# A nanobody against 5-hydroxyisourate hydrolase

The target is bacterial 5-hydroxyisourate hydrolase: MSTSPITTHVLDTSRGRPAEGVPVVLERLEDSGEAVVLGRGETDADGRLRDLLPPEPRPKPGTYRITFDTGAYFAAHGTTGFYPSVAITFHLRAPEEHHHVPLLLNPYGFSTYRGS

The starting nanobody, numbered sequentially along its chain, is: EVQVVESGGGLVQPGGSLRLSCAASGFTTSISLIDVGWYRQAPGNQHERVAIIYVGSAKRYPDSVKGRFTISRDNAKNTGYLQMNSLKSEDTAVYYCATTEWRRAFTPTEYWGQGTQVTVSS

Predicted complex (target, then binder):
């Protein structure tokens, strides 16, 4: 089964482990300022979300935003965190390419990058 | 107004199959897709989510039903489905369909059906 053209992976760097059960929403930002929800999901036991979108049709070029409900994740672990959510806005310019947008997360810091 | 109606419950022998349907109506515009979840409750127990299909394509199942239950939906008909195979006596419960409209504030608006009884017994 083909994976989503847009994927993520969440690592809890304070635990050195995948972050399971992180709610995620993916939106496309229109020029009007309107955000259109394209997909939702939650990270699996490996901290991955591989099925966020169907493999087809390929996503249109544009500006996208992926939002992680990090507050829900921290609450489920009894941890106080600084981030109620983390939103990452990125360009999708080449629809044929896979776009992997991972999150390295701890209670008071995060990093992201374009992975593969 | 959003309405959710389940159907397809009944009495079935262990090892049997049932297909539950969840008809939803009263939803908003074409850009407003919703999550569809199936939950069950046996007497004396709390609700257990047994399947969810998110806006897009993501699906999740707990280990207790993984490989036996399959969630799907037909967006054109606004109908969700739960295919239940290899049923066991411990699957006996009232099954509820819940549809969830999500807002940015992480305060979901849920619409629940009345439930449909599934009984797995010899």
């Amino acid at each position: 089964m083909s994976t989503s053209p847009i994927t993520t992976h969440v690592l809890d760097t304070s635990r050195g482990r995948p972050a399971e059960g992180v709610p995620v929403v993916l939106e496309r930002l229109e020029d009007s300022g309107e955000a259109v929800v394209l997909g939702r999901g939650e990270t699996d036991a490996d901290g991955r979300l591989r099925d966020l979108l169907p493999p087809e049709p390929r996503p249109k070029p544009g500006t996208y935003r992926i939002t992680f409900d990090t507050g829900a994740y921290f609450a489920a672990h009894g941890t106080t965190g600084f981030y109620p959510s983390v939103a990452i806005t990125f360009h999708l310019r080449a629809p044929e390419e896979h776009h992997h947008v991972p999150l390295l997360l701890n209670p008071y810091g995060f990093s992201t990058y374009r992975g593969s | 107004e959003v309405q959710v109606v389940e159907s397809g419950g009944g009495l079935v022998q262990p090892g049997g199959s049932l297909r539950l349907s969840c008809a939803a109506s009263g939803f908003t515009t074409s850009i407003s897709l919703i999550d569809v979840g199936w939950y069950r409750q046996a007497p004396g127990n709390q609700h257990e989510r047994v399947a969810i299909i998110y806006v897009g394509s993501a699906k999740r199942y707990p280990d207790s039903v993984k490989g036996r239950f399959t969630i799907s939906r037909d967006n054109a008909k606004n109908t969700g489905y739960l295919q239940m195979n290899s049923l066991k006596s411990e699957d006996t419960a009232v099954y509820y369909c819940a549809t969830t409209e999500w807002r940015r504030a992480f305060t979901p608006t849920e619409y629940w059906g009345q439930g449909t009884q599934v009984t797995v017994s010899s």

All structures and changes in binding described here come from computation, not measurement.

## The CDR2 and CDR1 side of the interface

The first variant mutates binder Tyr54 to Leu, in CDR2. Relative to the template, meaning the best design so far and here the starting one, the predicted interaction with the target is much weaker. Tyr54 lies against target Arg40, Gly41 and Glu42 and hydrogen bonds to Glu42, whereas the leucine variant cannot be placed reliably. A branched side chain may be a poor substitute for a flat ring on this strand.

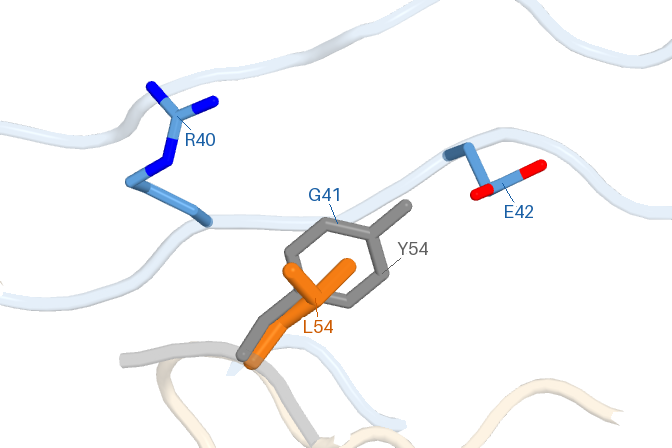
Tyr54 to Leu, laid onto the template's pose, with the old side chain in gray, the new one in orange and target Arg40, Gly41 and Glu42 in blue. In every panel, a dashed line is a polar contact in that particular model; the text follows the consensus of the predictions, so the two can differ.

With Ala58 to Tyr, also in CDR2, the modelled complex seems far more loosely bound. Binder Ala58 rests against target Asp51, and their backbones share a hydrogen bond. With tyrosine no dependable binding mode emerges, perhaps because so close an approach leaves little room for a ring.

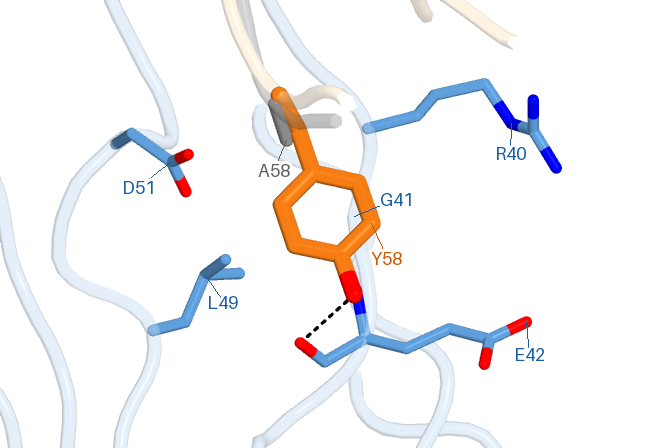
Ala58 to Tyr, with target Arg40, Gly41, Glu42, Leu49 and Asp51.

With Arg60 to Leu, the predicted association of this binder with the target deteriorates sharply. This CDR2 arginine forms a salt bridge with target Asp51, lies against Glu42 and hydrogen bonds to the Glu42 backbone. A leucine side chain can supply neither polar interaction, which may be why the variant finds no convincing position on the target.

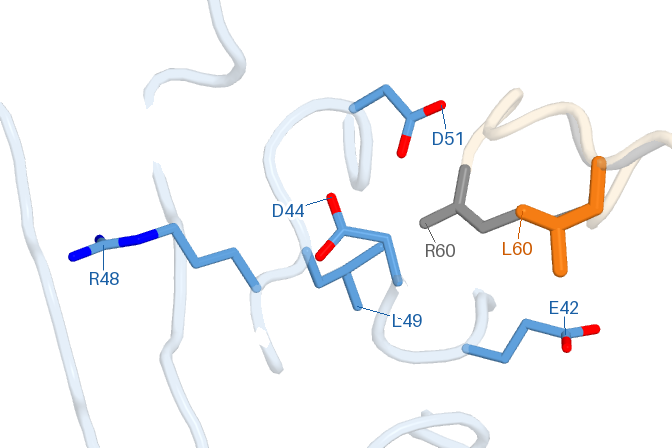
Arg60 to Leu, laid onto the template's pose, with target Glu42, Asp44, Arg48, Leu49 and Asp51.

Mutating binder Tyr54 to Arg is predicted to make binding much weaker. Arginine could in principle pair with target Glu42, the tyrosine's hydrogen bond partner, yet no reliable complex results. A complementary charge apparently cannot replace the ring's fit against target Arg40, Gly41 and Glu42.

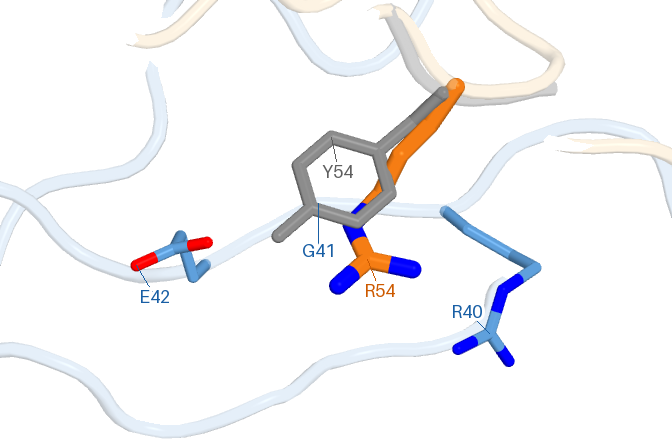
Tyr54 to Arg, laid onto the template's pose, beside target Arg40, Gly41 and Glu42.

Relative to the template, Asp35 to Ser in CDR1 greatly weakens the computed interaction. Binder Asp35 contacts target Arg40 and forms a salt bridge with it. With the short, neutral serine the binder's placement becomes uncertain, suggesting that the starting design depends on this charge pair.

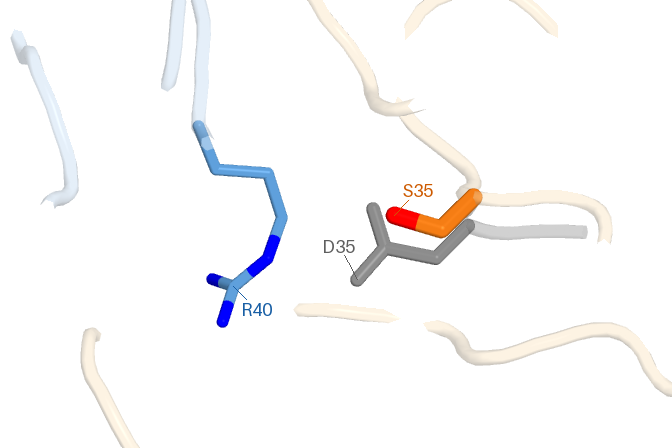
Asp35 to Ser, with target Arg40.

With Ser57 to Gly in CDR2, the modelled complex seems about as tightly bound. Binder Ser57 hydrogen bonds to the backbone of target Asp51 and Leu53 and touches Pro54, while glycine only grazes Asp51. Elsewhere, binder Phe106 gains a contact with target Thr67. Either the serine's bonds are worth little or the new contact offsets their loss. The template keeps serine.

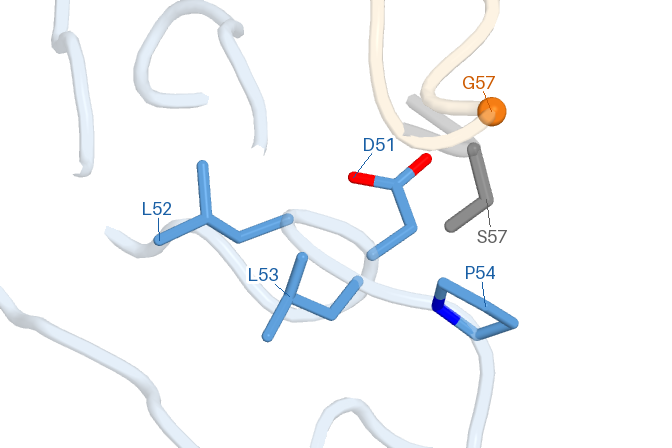
Ser57 to Gly, with target Asp51, Leu52, Leu53 and Pro54.

With Ile34 to Val in CDR1, the predicted association seems to hold. Neither residue makes a persistent contact with the target, so trimming a methyl group here plausibly leaves the interface alone. The starting design remains the template.

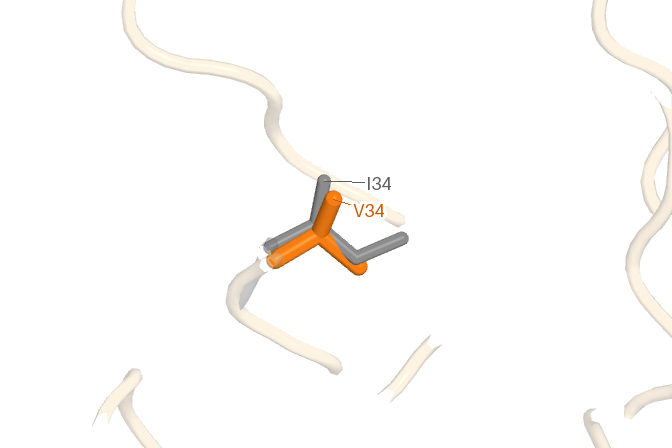
Ile34 to Val, with no target residue close enough to be drawn.

Mutating binder Tyr54 to Phe makes predicted binding stronger, and this variant becomes the template. The ring still covers target Arg40, Gly41 and Glu42, but the hydrogen bond to Glu42 disappears with the hydroxyl, and binder Arg60 no longer packs against Glu42. Set beside the leucine and arginine variants, this points to the aromatic ring as the useful part. The hydroxyl may cost more to remove from water than its bond repays.

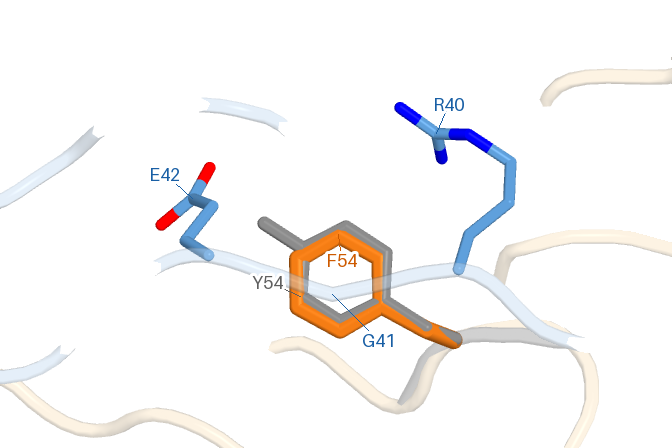
Tyr54 to Phe, with target Arg40, Gly41 and Glu42.

## CDR2, CDR3 and the target loop at Asp51

The next variant combines Val55 to Ile in CDR2 with Thr107 to Asp in CDR3. Relative to the new template, the pair makes the predicted interaction much weaker and is not kept. Binder Val55 touches target Gly39 and Arg40 and shares a backbone hydrogen bond with Arg40, while Thr107 has no lasting target contact. The variant yields no trustworthy structure of the complex, and this comparison cannot separate the added bulk from the added charge.

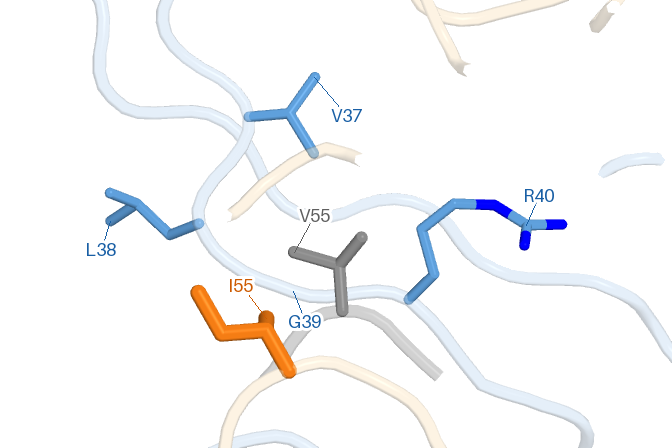
Val55 to Ile, laid onto the template's pose, with target Val37, Leu38, Gly39 and Arg40.

With Ser57 to Tyr in CDR2 and Arg104 to Leu in CDR3, the modelled complex seems more tightly bound, and both mutations enter the template. Binder Ser57 touches target Pro54 and hydrogen bonds to the Asp51 backbone; tyrosine gives up that bond and spreads across Asp51, Leu53, Pro54 and Pro55. Binder Arg104 only brushes target Glu27, Ala35 and Val37, and leucine makes no steady contact. Binder Val55 also loses touch with target Gly39. Aromatic rings often sit well against prolines, an appealing explanation, but neither mutation can take the credit alone.

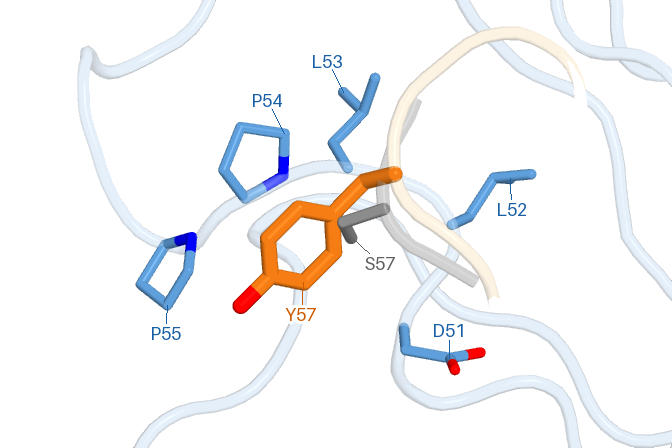
Ser57 to Tyr, with the target loop from Asp51 to Pro55.

With binder Val55 to Ile on its own, the predicted association improves, and the template takes the isoleucine. Both residues lie against target Arg40 and share a backbone hydrogen bond with it, so the contacts do not explain the gain. The result casts suspicion on Thr107 to Asp in the earlier pair, although the template has since changed at positions 57 and 104.

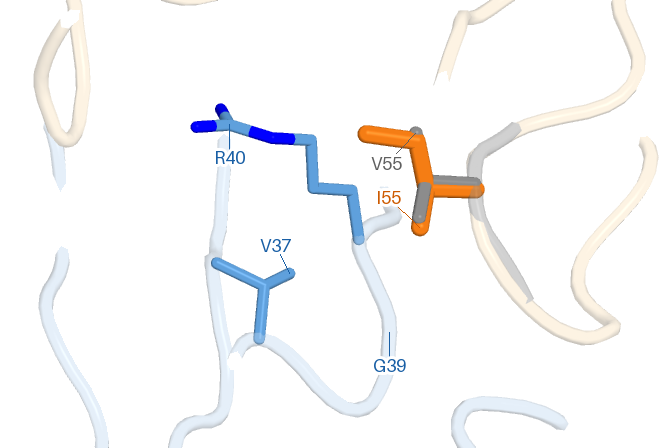
Val55 to Ile, with target Val37, Gly39 and Arg40.

Together, binder Tyr57 to Thr and Leu104 to Arg are predicted to make binding much weaker. In the current template, Tyr57 covers target Asp51, Leu53, Pro54 and Pro55, and the backbone of Leu104 now hydrogen bonds to target Arg40. The variant has no well-defined placement. Losing the ring could contribute, as could bringing a positive charge near Arg40, and neither mutation is kept.

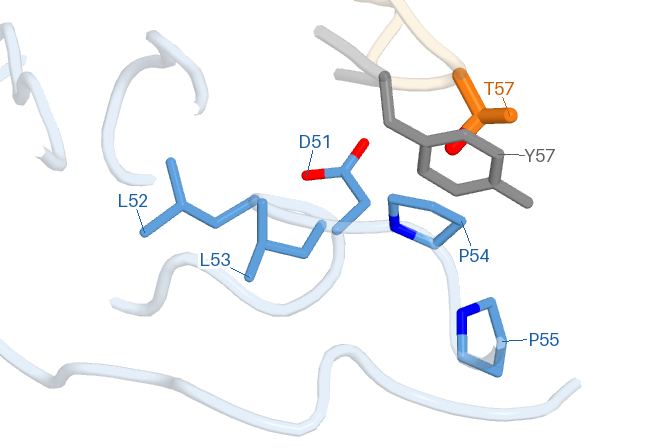
Tyr57 to Thr, laid onto the template's pose, with target Asp51 through Pro55.

## The surface around target Arg40 and Asp51

Relative to the template, binder Phe54 to Tyr combined with Ile55 to Leu makes the computed interaction far weaker. Tyr54 keeps the ring contacts and restores the hydrogen bond to target Glu42, against which binder Arg60 packs once more. Leu55 retains the backbone bond to target Arg40 but leans on Val37 instead of Arg40. The earlier preference for phenylalanine suggests that the hydroxyl bears part of the cost, and the shifted packing may add to it. An extra hydrogen bond evidently does not guarantee a gain.

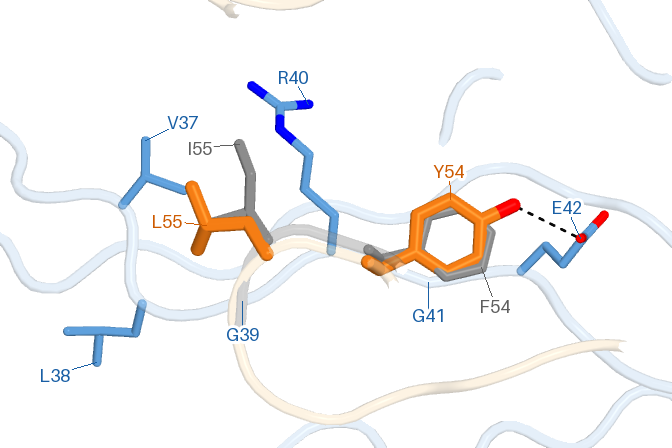
Phe54 to Tyr and Ile55 to Leu, with target Val37 through Glu42.

With binder Ile55 to Leu and Arg60 to Leu, the modelled complex seems much more loosely bound. In the template, Ile55 pairs with the backbone of target Arg40, while Arg60 bonds to the Glu42 backbone and forms a salt bridge with Asp51. The variant cannot be positioned with any confidence. Since Arg60 to Leu alone is very damaging in the starting design, it may suffice here, and little can be concluded about Leu55.

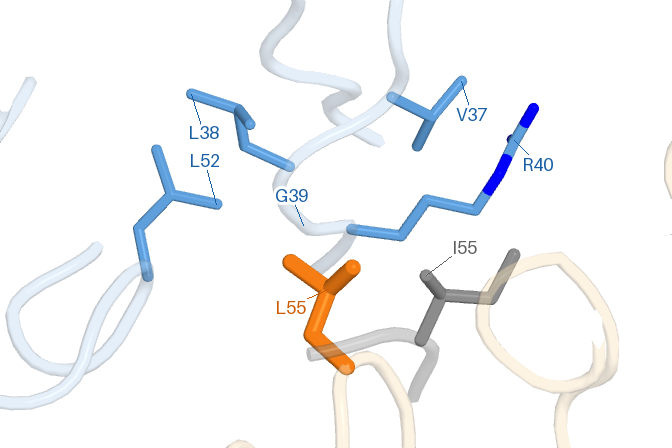
Ile55 to Leu, laid onto the template's pose, with target Val37 through Arg40 and Leu52.

With binder Tyr57 to Thr alone, the predicted association deteriorates. Threonine behaves much like the original serine, hydrogen bonding to the backbone of target Asp51 and touching Pro54, but lacks the tyrosine's reach to Leu53 and Pro55. Broad coverage of this loop thus appears more valuable than a hydrogen bond, consistent with the unchanged result for glycine. The loss is milder than when Leu104 to Arg accompanies it, hinting that position 104 also matters. Tyr57 stays.

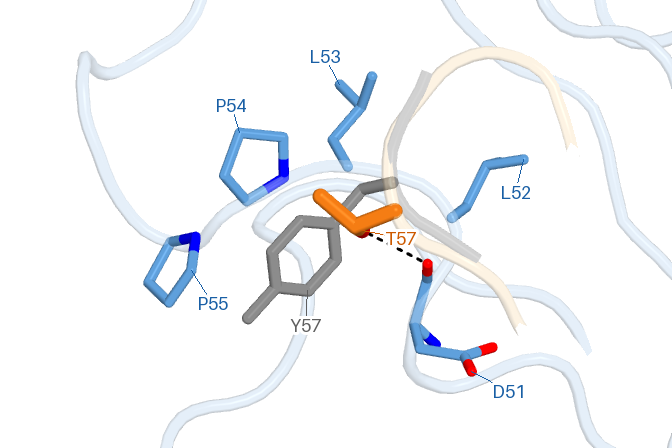
Tyr57 to Thr, with target Asp51, Leu52, Leu53, Pro54 and Pro55.

Mutating binder Ala58 to Arg is expected to make binding much weaker. Although target Asp51 offers an opposite charge, the alanine's close contact and backbone bond with it give way to a complex of uncertain geometry. Tyrosine and arginine differ greatly in chemistry yet fare alike here, so size is the likely problem.

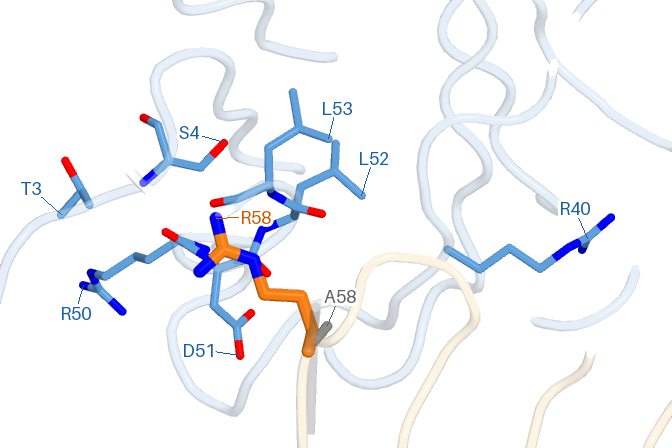
Ala58 to Arg, laid onto the template's pose, with target residues including Arg40, Arg50, Asp51 and Leu53.

Relative to the template, Ala105 to Ile in CDR3 makes the predicted interaction neither clearly stronger nor weaker. Both residues hydrogen bond to target Arg40 through their own backbone, and isoleucine adds contacts with target Val25 and Thr67. Why the added surface brings no benefit is not evident, and the template keeps alanine.

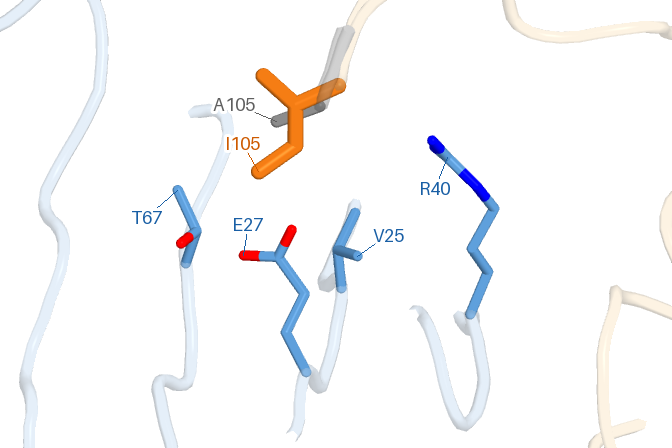
Ala105 to Ile, with target Val25, Glu27, Arg40 and Thr67.

With binder Phe54 to Met, the modelled complex seems far more loosely bound. Methionine touches target Arg40, Gly41 and Glu42 just as phenylalanine does, so the identity of the partners cannot account for the loss. A rigid, flat ring probably fits over the glycine better than a flexible chain, in keeping with the other variants at this position.

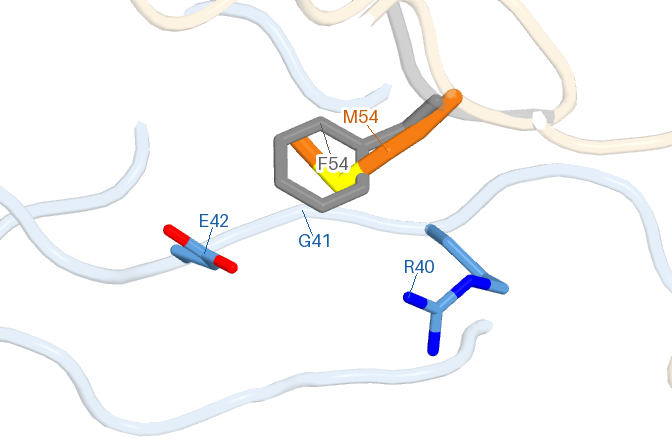
Phe54 to Met, with target Arg40, Gly41 and Glu42.

## The interface as a whole

The best design carries Tyr54 to Phe, Val55 to Ile, Ser57 to Tyr and Arg104 to Leu. It is predicted to bind far better than the starting nanobody, with moderate confidence in the modelled interface.

Its sequence is: EVQVVESGGGLVQPGGSLRLSCAASGFTTSISLIDVGWYRQAPGNQHERVAIIFIGYAKRYPDSVKGRFTISRDNAKNTGYLQMNSLKSEDTAVYYCATTEWRLAFTPTEYWGQGTQVTVSS

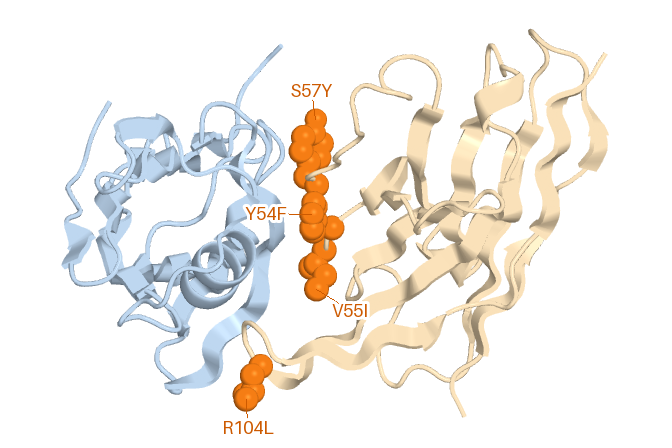
The whole final complex, with the target in pale blue, the binder in pale orange and the side chains that differ from the start as orange spheres.

The predictions favor a binder whose CDR2 spans the target strand from Arg40 to Glu42 and the loop from Asp51 to Pro55. Against the strand, they prefer an aromatic ring at binder position 54, phenylalanine over tyrosine, and isoleucine over valine at 55. Against the loop, they prefer a broad tyrosine at 57 and a small alanine at 58, where the backbones meet. Binder Arg60 links the two regions through target Glu42 and Asp51.

Around this core, binder Trp102 lies against target Arg40, to which the backbones of binder Leu104 and Ala105 hydrogen bond. Binder Phe106 covers target Pro23 to Val25 and Thr67 to Asp69, and framework Arg49 pairs with target Glu42, though no variant tests Arg49, Trp102 or Phe106. Binder Asp35 appears worth keeping, even though its initial salt bridge is absent from the final contacts.

The predictions disfavor nonaromatic residues at binder position 54, bulk at 58, a change from tyrosine to threonine at 57, and loss of the charged side chains at 35 or 60. Leucine at 55 and aspartate at 107 remain suspect, having appeared only in unfavorable pairs. Overall, they favor close backbone pairing and well-placed charges, with rings laid over the target's glycine and prolines in preference to extra hydrogen bonds from hydroxyl groups.